Biochemist: The target is a 2Fe-2S ferredoxin-type domain-containing protein from Cyanobacteriota: MMIIQVRFLPDDITIEAQPGEPMLEVAKRAGISIPTGCLMGSCHACEVELEDGTPICACISAIPPGSQSITISLYTDLGW

The starting design is an antibody Fv: VH: QVQLQESGPGLVKPSETLSLTCTVSGFSVSDADNHWVRQAPGKGLEWLGVINSNGNTNYNTPFTSRLTISVDTSKNQFSLKLSSVTAADTAVYYCARLGKFHHWHWGQGTLVTVSS VL: EIVLTQSPDFQSVTPKEKVTITCRASQSLKALLHWYQQKPDQSPKLLIKHYTLLMSGIPSRFSGSGSGTDFTLTINSLEAEDAATYYCQQLYSLPLTFGQGTKLEIK

How does it sit on the target?

Structural biologist: All the structures and binding outcomes here are computed predictions, not measurements. H: and L: mark the antibody's heavy and light chains, target residues have no prefix, and numbering runs sequentially along each chain.

In CDR-H3, H:Phe101 lies across Glu47 to Glu49 and Ser73 to Tyr75. Residues from both chains gather around Leu78 and Trp80 in the target's tail, while CDR-L1 and CDR-L2 cover Arg7 and Leu9 to Asp12. Three salt bridges join H:Lys100 to Glu47, L:Lys30 to Asp11 and L:Lys49 to Glu49.

Biochemist: How would you tag L:Leu53Ile + L:Leu94Met against the start: better, worse or tie?

Structural biologist: Better, by prediction, so it becomes the current lead. L:Ile53 keeps leucine's contacts with Leu9 and Glu51. The longer, flexible L:Met94 reaches Leu78 as well as Trp80. Elsewhere, H:Asn56 settles against Trp80 and L:Lys30 against Asp11. Fuller packing around the tail may help, but neither change can be credited alone.

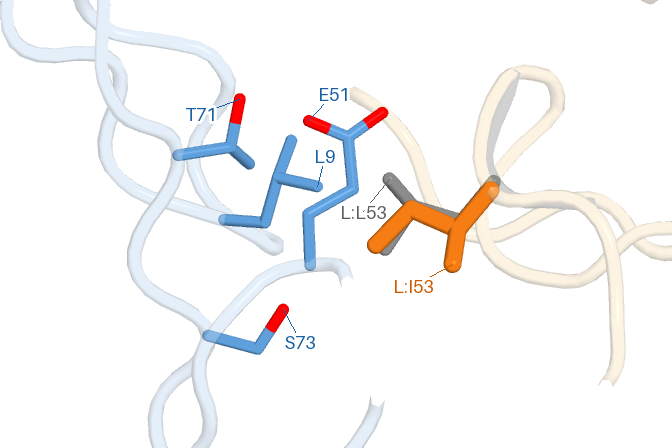
L:Leu53Ile, with the old side chain gray, the new one orange, and target residues Leu9, Glu51, Thr71 and Ser73 blue. These views use one predicted model apiece and draw its polar contacts as dashes; the text counts only contacts that most of the models share.

Biochemist: Would H:Phe101His make a stronger or a weaker candidate?

Structural biologist: Weaker than the current lead, the predictions suggest. Histidine adds hydrogen bonds to the backbone of Ser73 and Tyr75 but gives up phenylalanine's packing against Glu47 and Ser73. This patch seems to value a broad nonpolar ring above extra polar bonds.

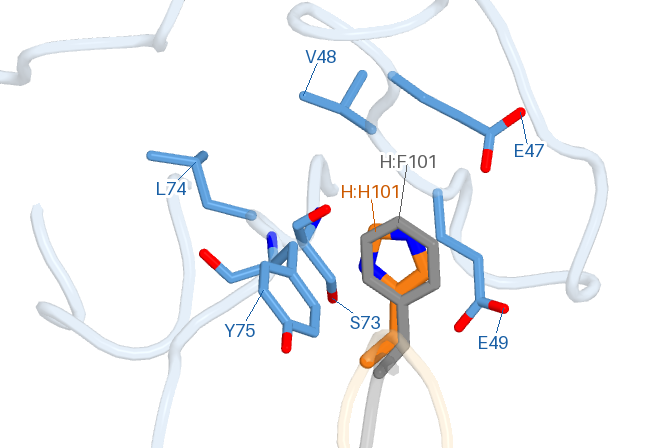
H:Phe101His beside Glu47 to Glu49 and Ser73 to Tyr75.

Biochemist: Would L:Thr52Tyr disrupt binding?

Structural biologist: Yes, predicted binding suffers. This CDR-L2 threonine rests against Arg7 and hydrogen-bonds to it. Tyrosine still touches Arg7, reaches Leu9 and bonds to Thr71, but the Arg7 hydrogen bond goes, as does L:Lys30's packing against Asp11. The new contacts apparently don't repay those losses.

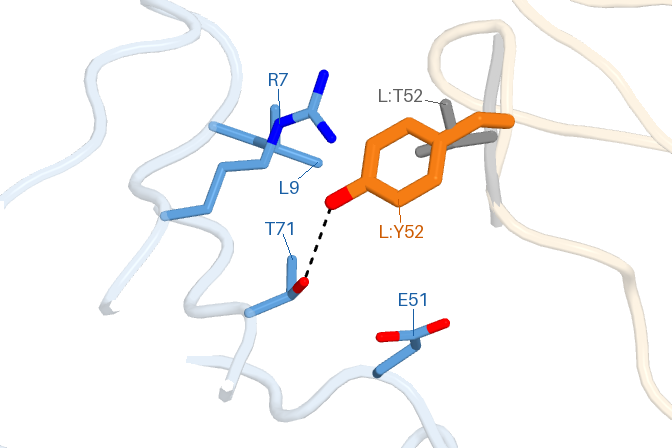
L:Thr52Tyr with Arg7, Leu9, Glu51 and Thr71.

Biochemist: Better, worse or tie for H:Leu98Phe?

Structural biologist: Worse, as computed. In the current lead this leucine touches Leu78, whereas phenylalanine finds no stable partner. Its CDR-H3 neighbours suffer too: H:Lys100 loses the Glu47 salt bridge, H:Phe101 loses Ser73, and H:His102 loses its bond to the Thr76 backbone. The bulkier ring probably unsettles the loop.

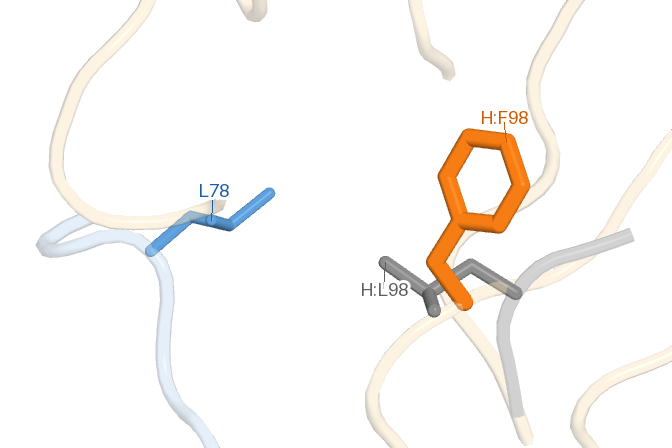
H:Leu98Phe shown with Leu78.

Biochemist: Is H:Lys100Phe a stronger or a weaker candidate?

Structural biologist: It is expected to be weaker. Either side chain can lie against Tyr75, but phenylalanine has no charge to pair with Glu47, and H:Phe101 also loses touch with that glutamate. I infer that lysine's charge matters here beyond its packing.

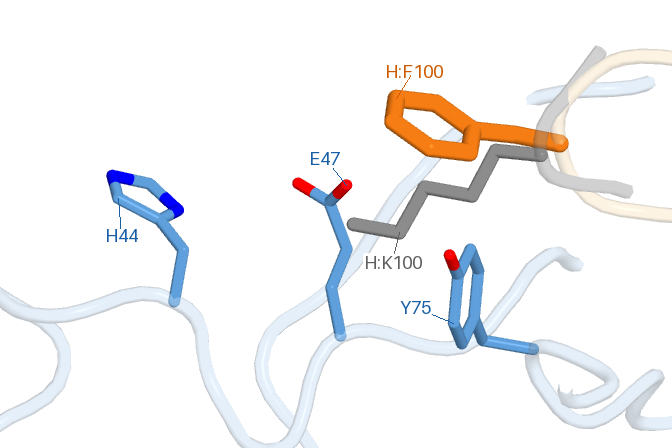
H:Lys100Phe with His44, Glu47 and Tyr75.

Biochemist: Would L:Leu32Tyr + L:Thr52Ser disrupt binding?

Structural biologist: Yes, modelled binding is poorer. L:Tyr32 touches Pro10 just as leucine does, so its extra size wins no new partner. L:Ser52 keeps the hydrogen bond to Arg7 but, lacking threonine's methyl group, no longer packs against it. L:His50 gains contact with Pro10, apparently without compensating. Either change could be responsible.

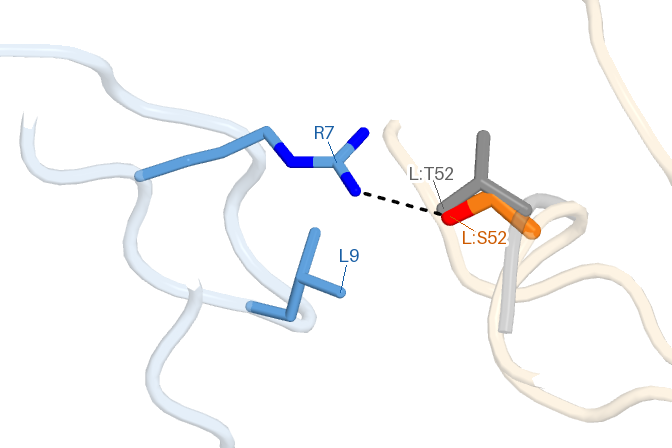
L:Thr52Ser beside Arg7 and Leu9.

Biochemist: Which tag fits H:His103Arg + L:Ile53Tyr: better, worse or tie?

Structural biologist: Far worse, by prediction. In the current lead, H:His103 touches and hydrogen-bonds to Glu49, and L:Ile53 fits against Leu9 and Glu51. This candidate cannot be placed reliably on the target, so there are no new contacts to interpret. Both replacements are larger, but crowding is only a guess.

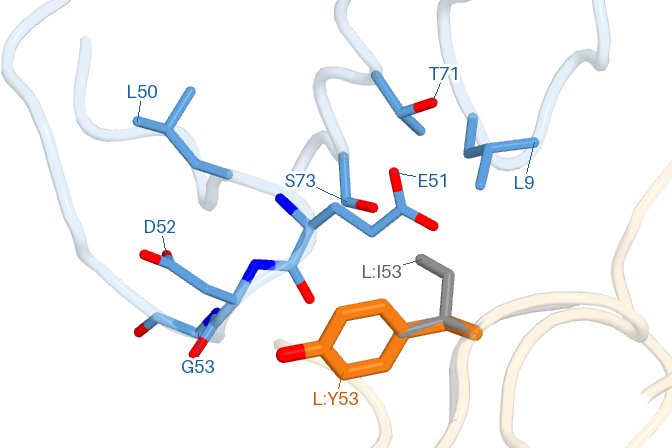
L:Ile53Tyr laid onto the earlier design's pose, with Leu9, Leu50 to Gly53, Thr71 and Ser73.

Biochemist: Would L:Met94Trp be stronger or weaker?

Structural biologist: Neither; it is predicted to be about equivalent, so methionine stays. Tryptophan keeps this CDR-L3 position's contacts with Leu78 and Trp80, and adds packing and a backbone hydrogen bond at Gly79. H:Asp33 gains a bond to Trp80 and H:His102 meets Leu78, while H:Asn58 loses Trp80. The contacts don't explain why these additions bring no advantage.

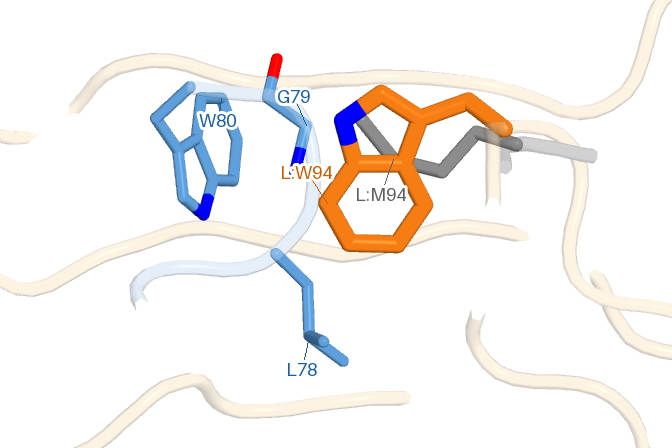
L:Met94Trp beside Leu78, Gly79 and Trp80.

Biochemist: Does H:Asp33Phe + L:Leu32Phe disrupt binding?

Structural biologist: Yes, binding is computed to weaken. H:Asp33, in CDR-H1, only grazes Leu78 and Trp80. Phenylalanine there makes firmer contact with Trp80, but H:Asn56 and H:Asn58 lose theirs, so the ring may be competing with CDR-H2. L:Phe32 stays on Pro10, which L:His50 also engages. The effects of the two changes can't be separated here.

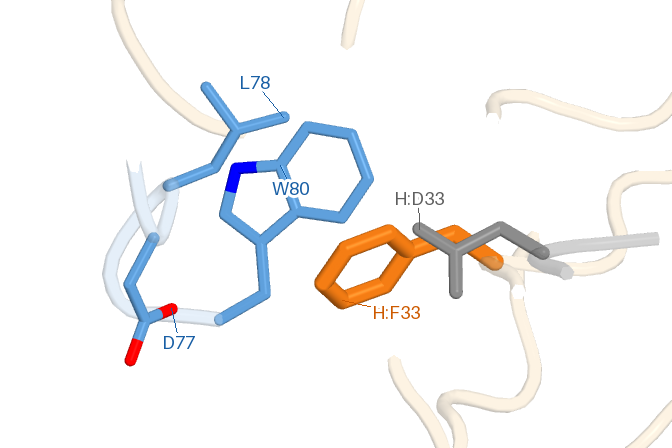
H:Asp33Phe with Asp77, Leu78 and Trp80.

Biochemist: How would you tag L:Lys30Tyr?

Structural biologist: Worse, in the predictions. This CDR-L1 lysine lies along Asp11 and forms a salt bridge with it. Neutral tyrosine merely brushes Pro10 and Asp11. That acidic loop seems to want a flexible, positively charged partner.

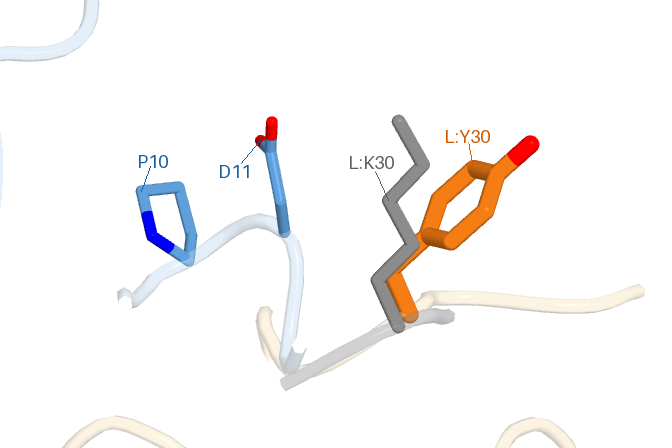
L:Lys30Tyr beside Pro10 and Asp11.

Biochemist: Would H:Lys100His + H:His102Gln make a stronger or a weaker candidate?

Structural biologist: Weaker, as modelled. H:His100, shorter than lysine and mostly neutral, keeps Tyr75 but loses the Glu47 salt bridge. H:Gln102 trades the bond to the Thr76 backbone for contact with Leu78. Trp80 also changes partners, leaving H:Asn52, H:Asn56 and H:Asn58 for H:Leu98 and L:Leu96. The lost bridge echoes H:Lys100Phe, which makes it a plausible cause, though it isn't isolated.

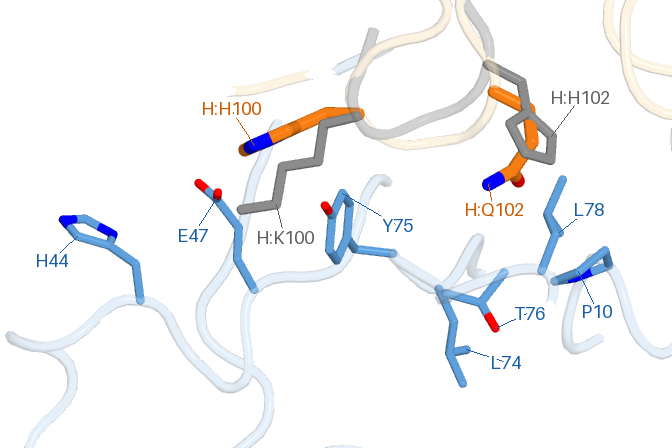
H:Lys100His + H:His102Gln with target residues including Glu47, Tyr75, Thr76 and Leu78.

Biochemist: Would H:Asn58Lys disrupt binding?

Structural biologist: No, it enhances predicted binding and joins the current lead. Both side chains contact Trp80 from CDR-H2, and H:His102 now also packs against Thr76. Lysine's long hydrocarbon stem and positive tip can suit a tryptophan ring, and its charge may complement this acidic target. That is inference, since the contacts change very little.

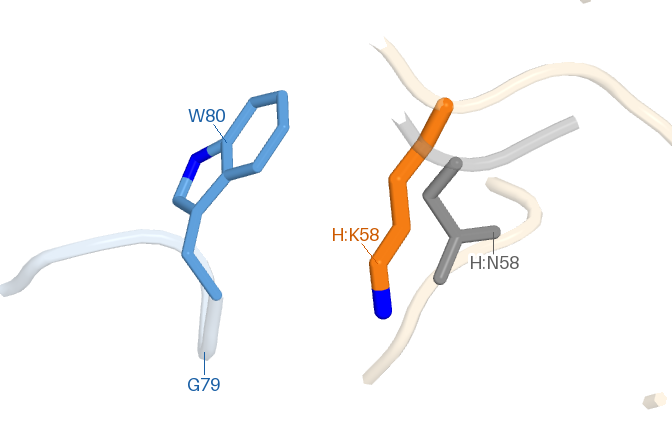
H:Asn58Lys beside Gly79 and Trp80.

Biochemist: Better, worse or tie for H:Lys58Leu + H:Phe101Met?

Structural biologist: Far worse, as computed. H:Leu58 still touches Trp80 but carries no charge. H:Met101 covers less than phenylalanine, missing Glu47 and Ser73. H:His103 also stops packing against Glu49, although H:His102 gains Leu78. Losing the ring and losing the charge may both cost something, in line with the single changes at those positions.

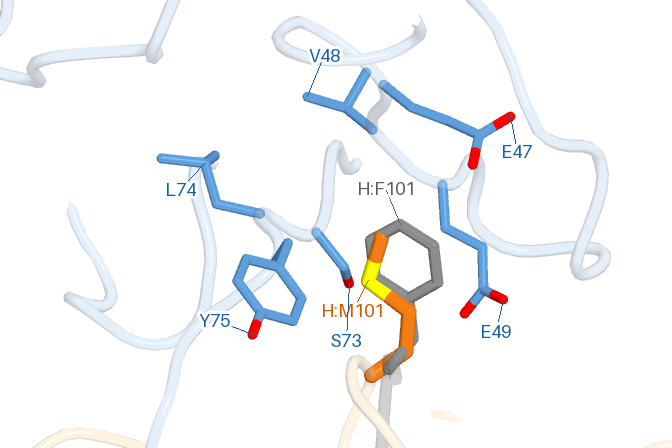
H:Phe101Met with Glu47 to Glu49 and Ser73 to Tyr75.

Biochemist: Is H:Asp33Thr + L:Ser93Glu stronger or weaker?

Structural biologist: Neither; predicted binding is about the same, and the current lead stands. H:Thr33 skims Leu78 and Trp80 as aspartate does, and neither L:Ser93 nor L:Glu93 holds a lasting contact. H:Lys58 gains a bond to the Trp80 backbone while L:Leu91 loses Leu78. Both changed positions look peripheral, which may be why these polar replacements are tolerated.

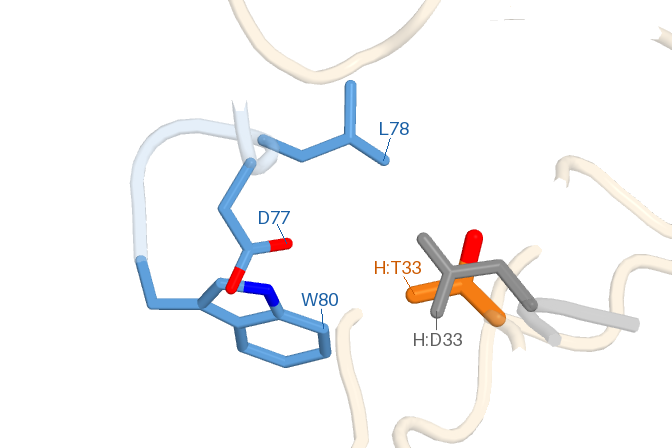
H:Asp33Thr with Asp77, Leu78 and Trp80.

Biochemist: Would H:His102Gln + L:Leu91Thr disrupt binding?

Structural biologist: No, binding is predicted to improve, and both changes enter the current lead. H:His102 packs against Thr76 and bonds to its backbone, whereas glutamine hardly reaches it. In CDR-L3, L:Thr91 likewise keeps only a trace of leucine's contact with Leu78. The one gain is L:Leu32 meeting Thr76.

Slimmer side chains might let the tail settle more comfortably, but the contacts don't really explain the result. H:His102Gln also appears in a weaker candidate, beside H:Lys100His, so I wouldn't call it beneficial on its own.

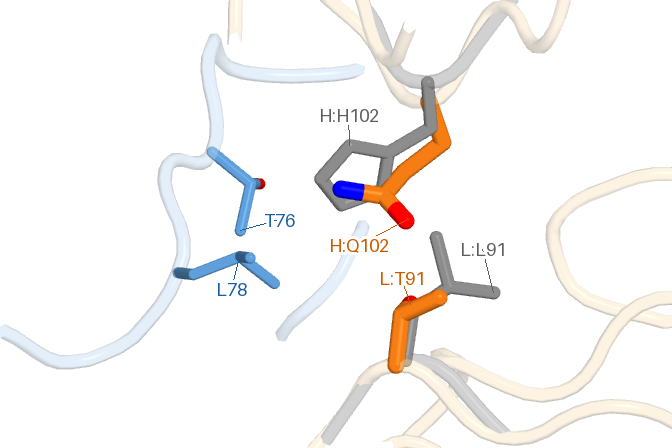
H:His102Gln + L:Leu91Thr with Thr76 and Leu78.

Biochemist: Which tag does L:Leu32Phe get by itself?

Structural biologist: Worse, by prediction. Leucine now spans Pro10 and Thr76, while phenylalanine touches only Pro10, although H:Gln102 gains a hydrogen bond to Thr76. The earlier candidates with a ring here also fare worse, and this one isolates the change. The site probably suits a smaller aliphatic shape.

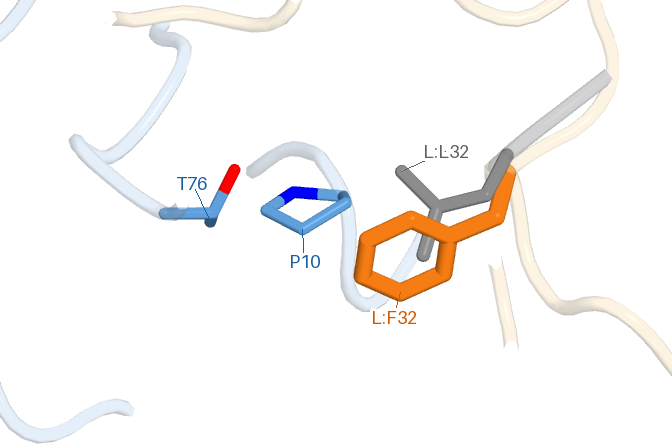
L:Leu32Phe with Pro10 and Thr76.

Biochemist: Would H:Asn52Phe + H:Lys58Trp be a stronger or a weaker candidate?

Structural biologist: Much weaker, the predictions say. H:Asn52 and H:Lys58 both rest against Trp80. H:Phe52 contacts Leu78 instead, and H:Trp58 finds no consistent partner. H:Val50 and H:Asn56 lose Trp80 too, and L:Met94 loses Leu78. Together, the large rings appear to dismantle the cradle around the target's tryptophan.

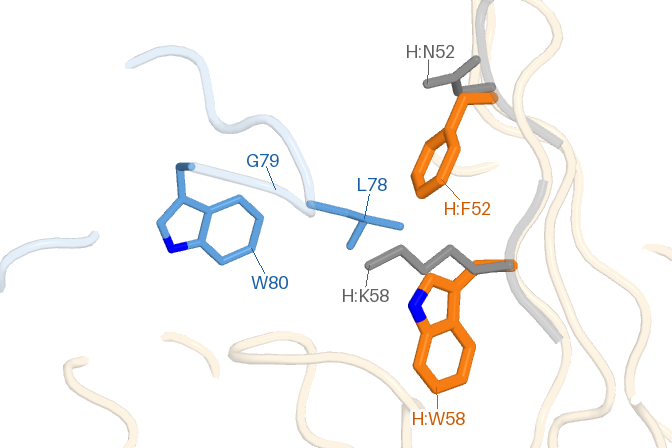
H:Asn52Phe + H:Lys58Trp with Leu78, Gly79 and Trp80.

Biochemist: Which design comes out best overall?

Structural biologist: The one carrying H:Asn58Lys + H:His102Gln + L:Leu53Ile + L:Leu91Thr + L:Leu94Met. It is predicted to be far better than the start, and its interface is modelled with confidence.

Its sequence is: VH: QVQLQESGPGLVKPSETLSLTCTVSGFSVSDADNHWVRQAPGKGLEWLGVINSNGNTKYNTPFTSRLTISVDTSKNQFSLKLSSVTAADTAVYYCARLGKFQHWHWGQGTLVTVSS VL: EIVLTQSPDFQSVTPKEKVTITCRASQSLKALLHWYQQKPDQSPKLLIKHYTILMSGIPSRFSGSGSGTDFTLTINSLEAEDAATYYCQQTYSMPLTFGQGTKLEIK

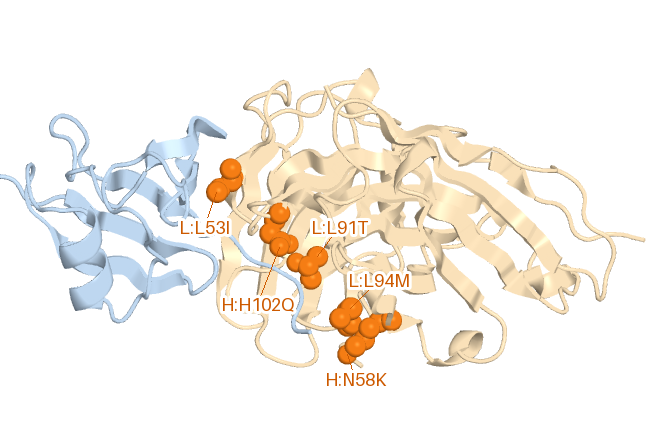
The whole final complex, with the target pale blue, the binder pale orange, and side chains that differ from the start as orange spheres.

Biochemist: So what does this target want from a binder?

Structural biologist: The predictions favor a nonpolar ring, H:Phe101, across the patch around Val48 and Leu74, with positive partners for the target's acids: H:Lys100 for Glu47 and L:Lys30 for Asp11. L:Lys49 and H:His103 engage Glu49, though neither is tested alone.

Along the light chain they favor compact side chains. L:Thr52 offers Arg7 both a hydrogen bond and packing, aliphatic L:Ile53 meets Leu9 and Glu51, and L:Leu32 spans Pro10 and Thr76.

At the tail, they favor surrounding Trp80 with small or flexible residues, namely H:Val50, H:Asn52, H:Asn56, H:Lys58 and L:Met94, with H:Leu98 against Leu78. H:Gln102 and L:Thr91 are supported only as a pair.

They argue against giving up the Glu47 and Asp11 salt bridges, replacing H:Phe101, or adding aromatic bulk. Every candidate that introduces phenylalanine, tyrosine or tryptophan is predicted to bind worse, except L:Met94Trp, which only ties.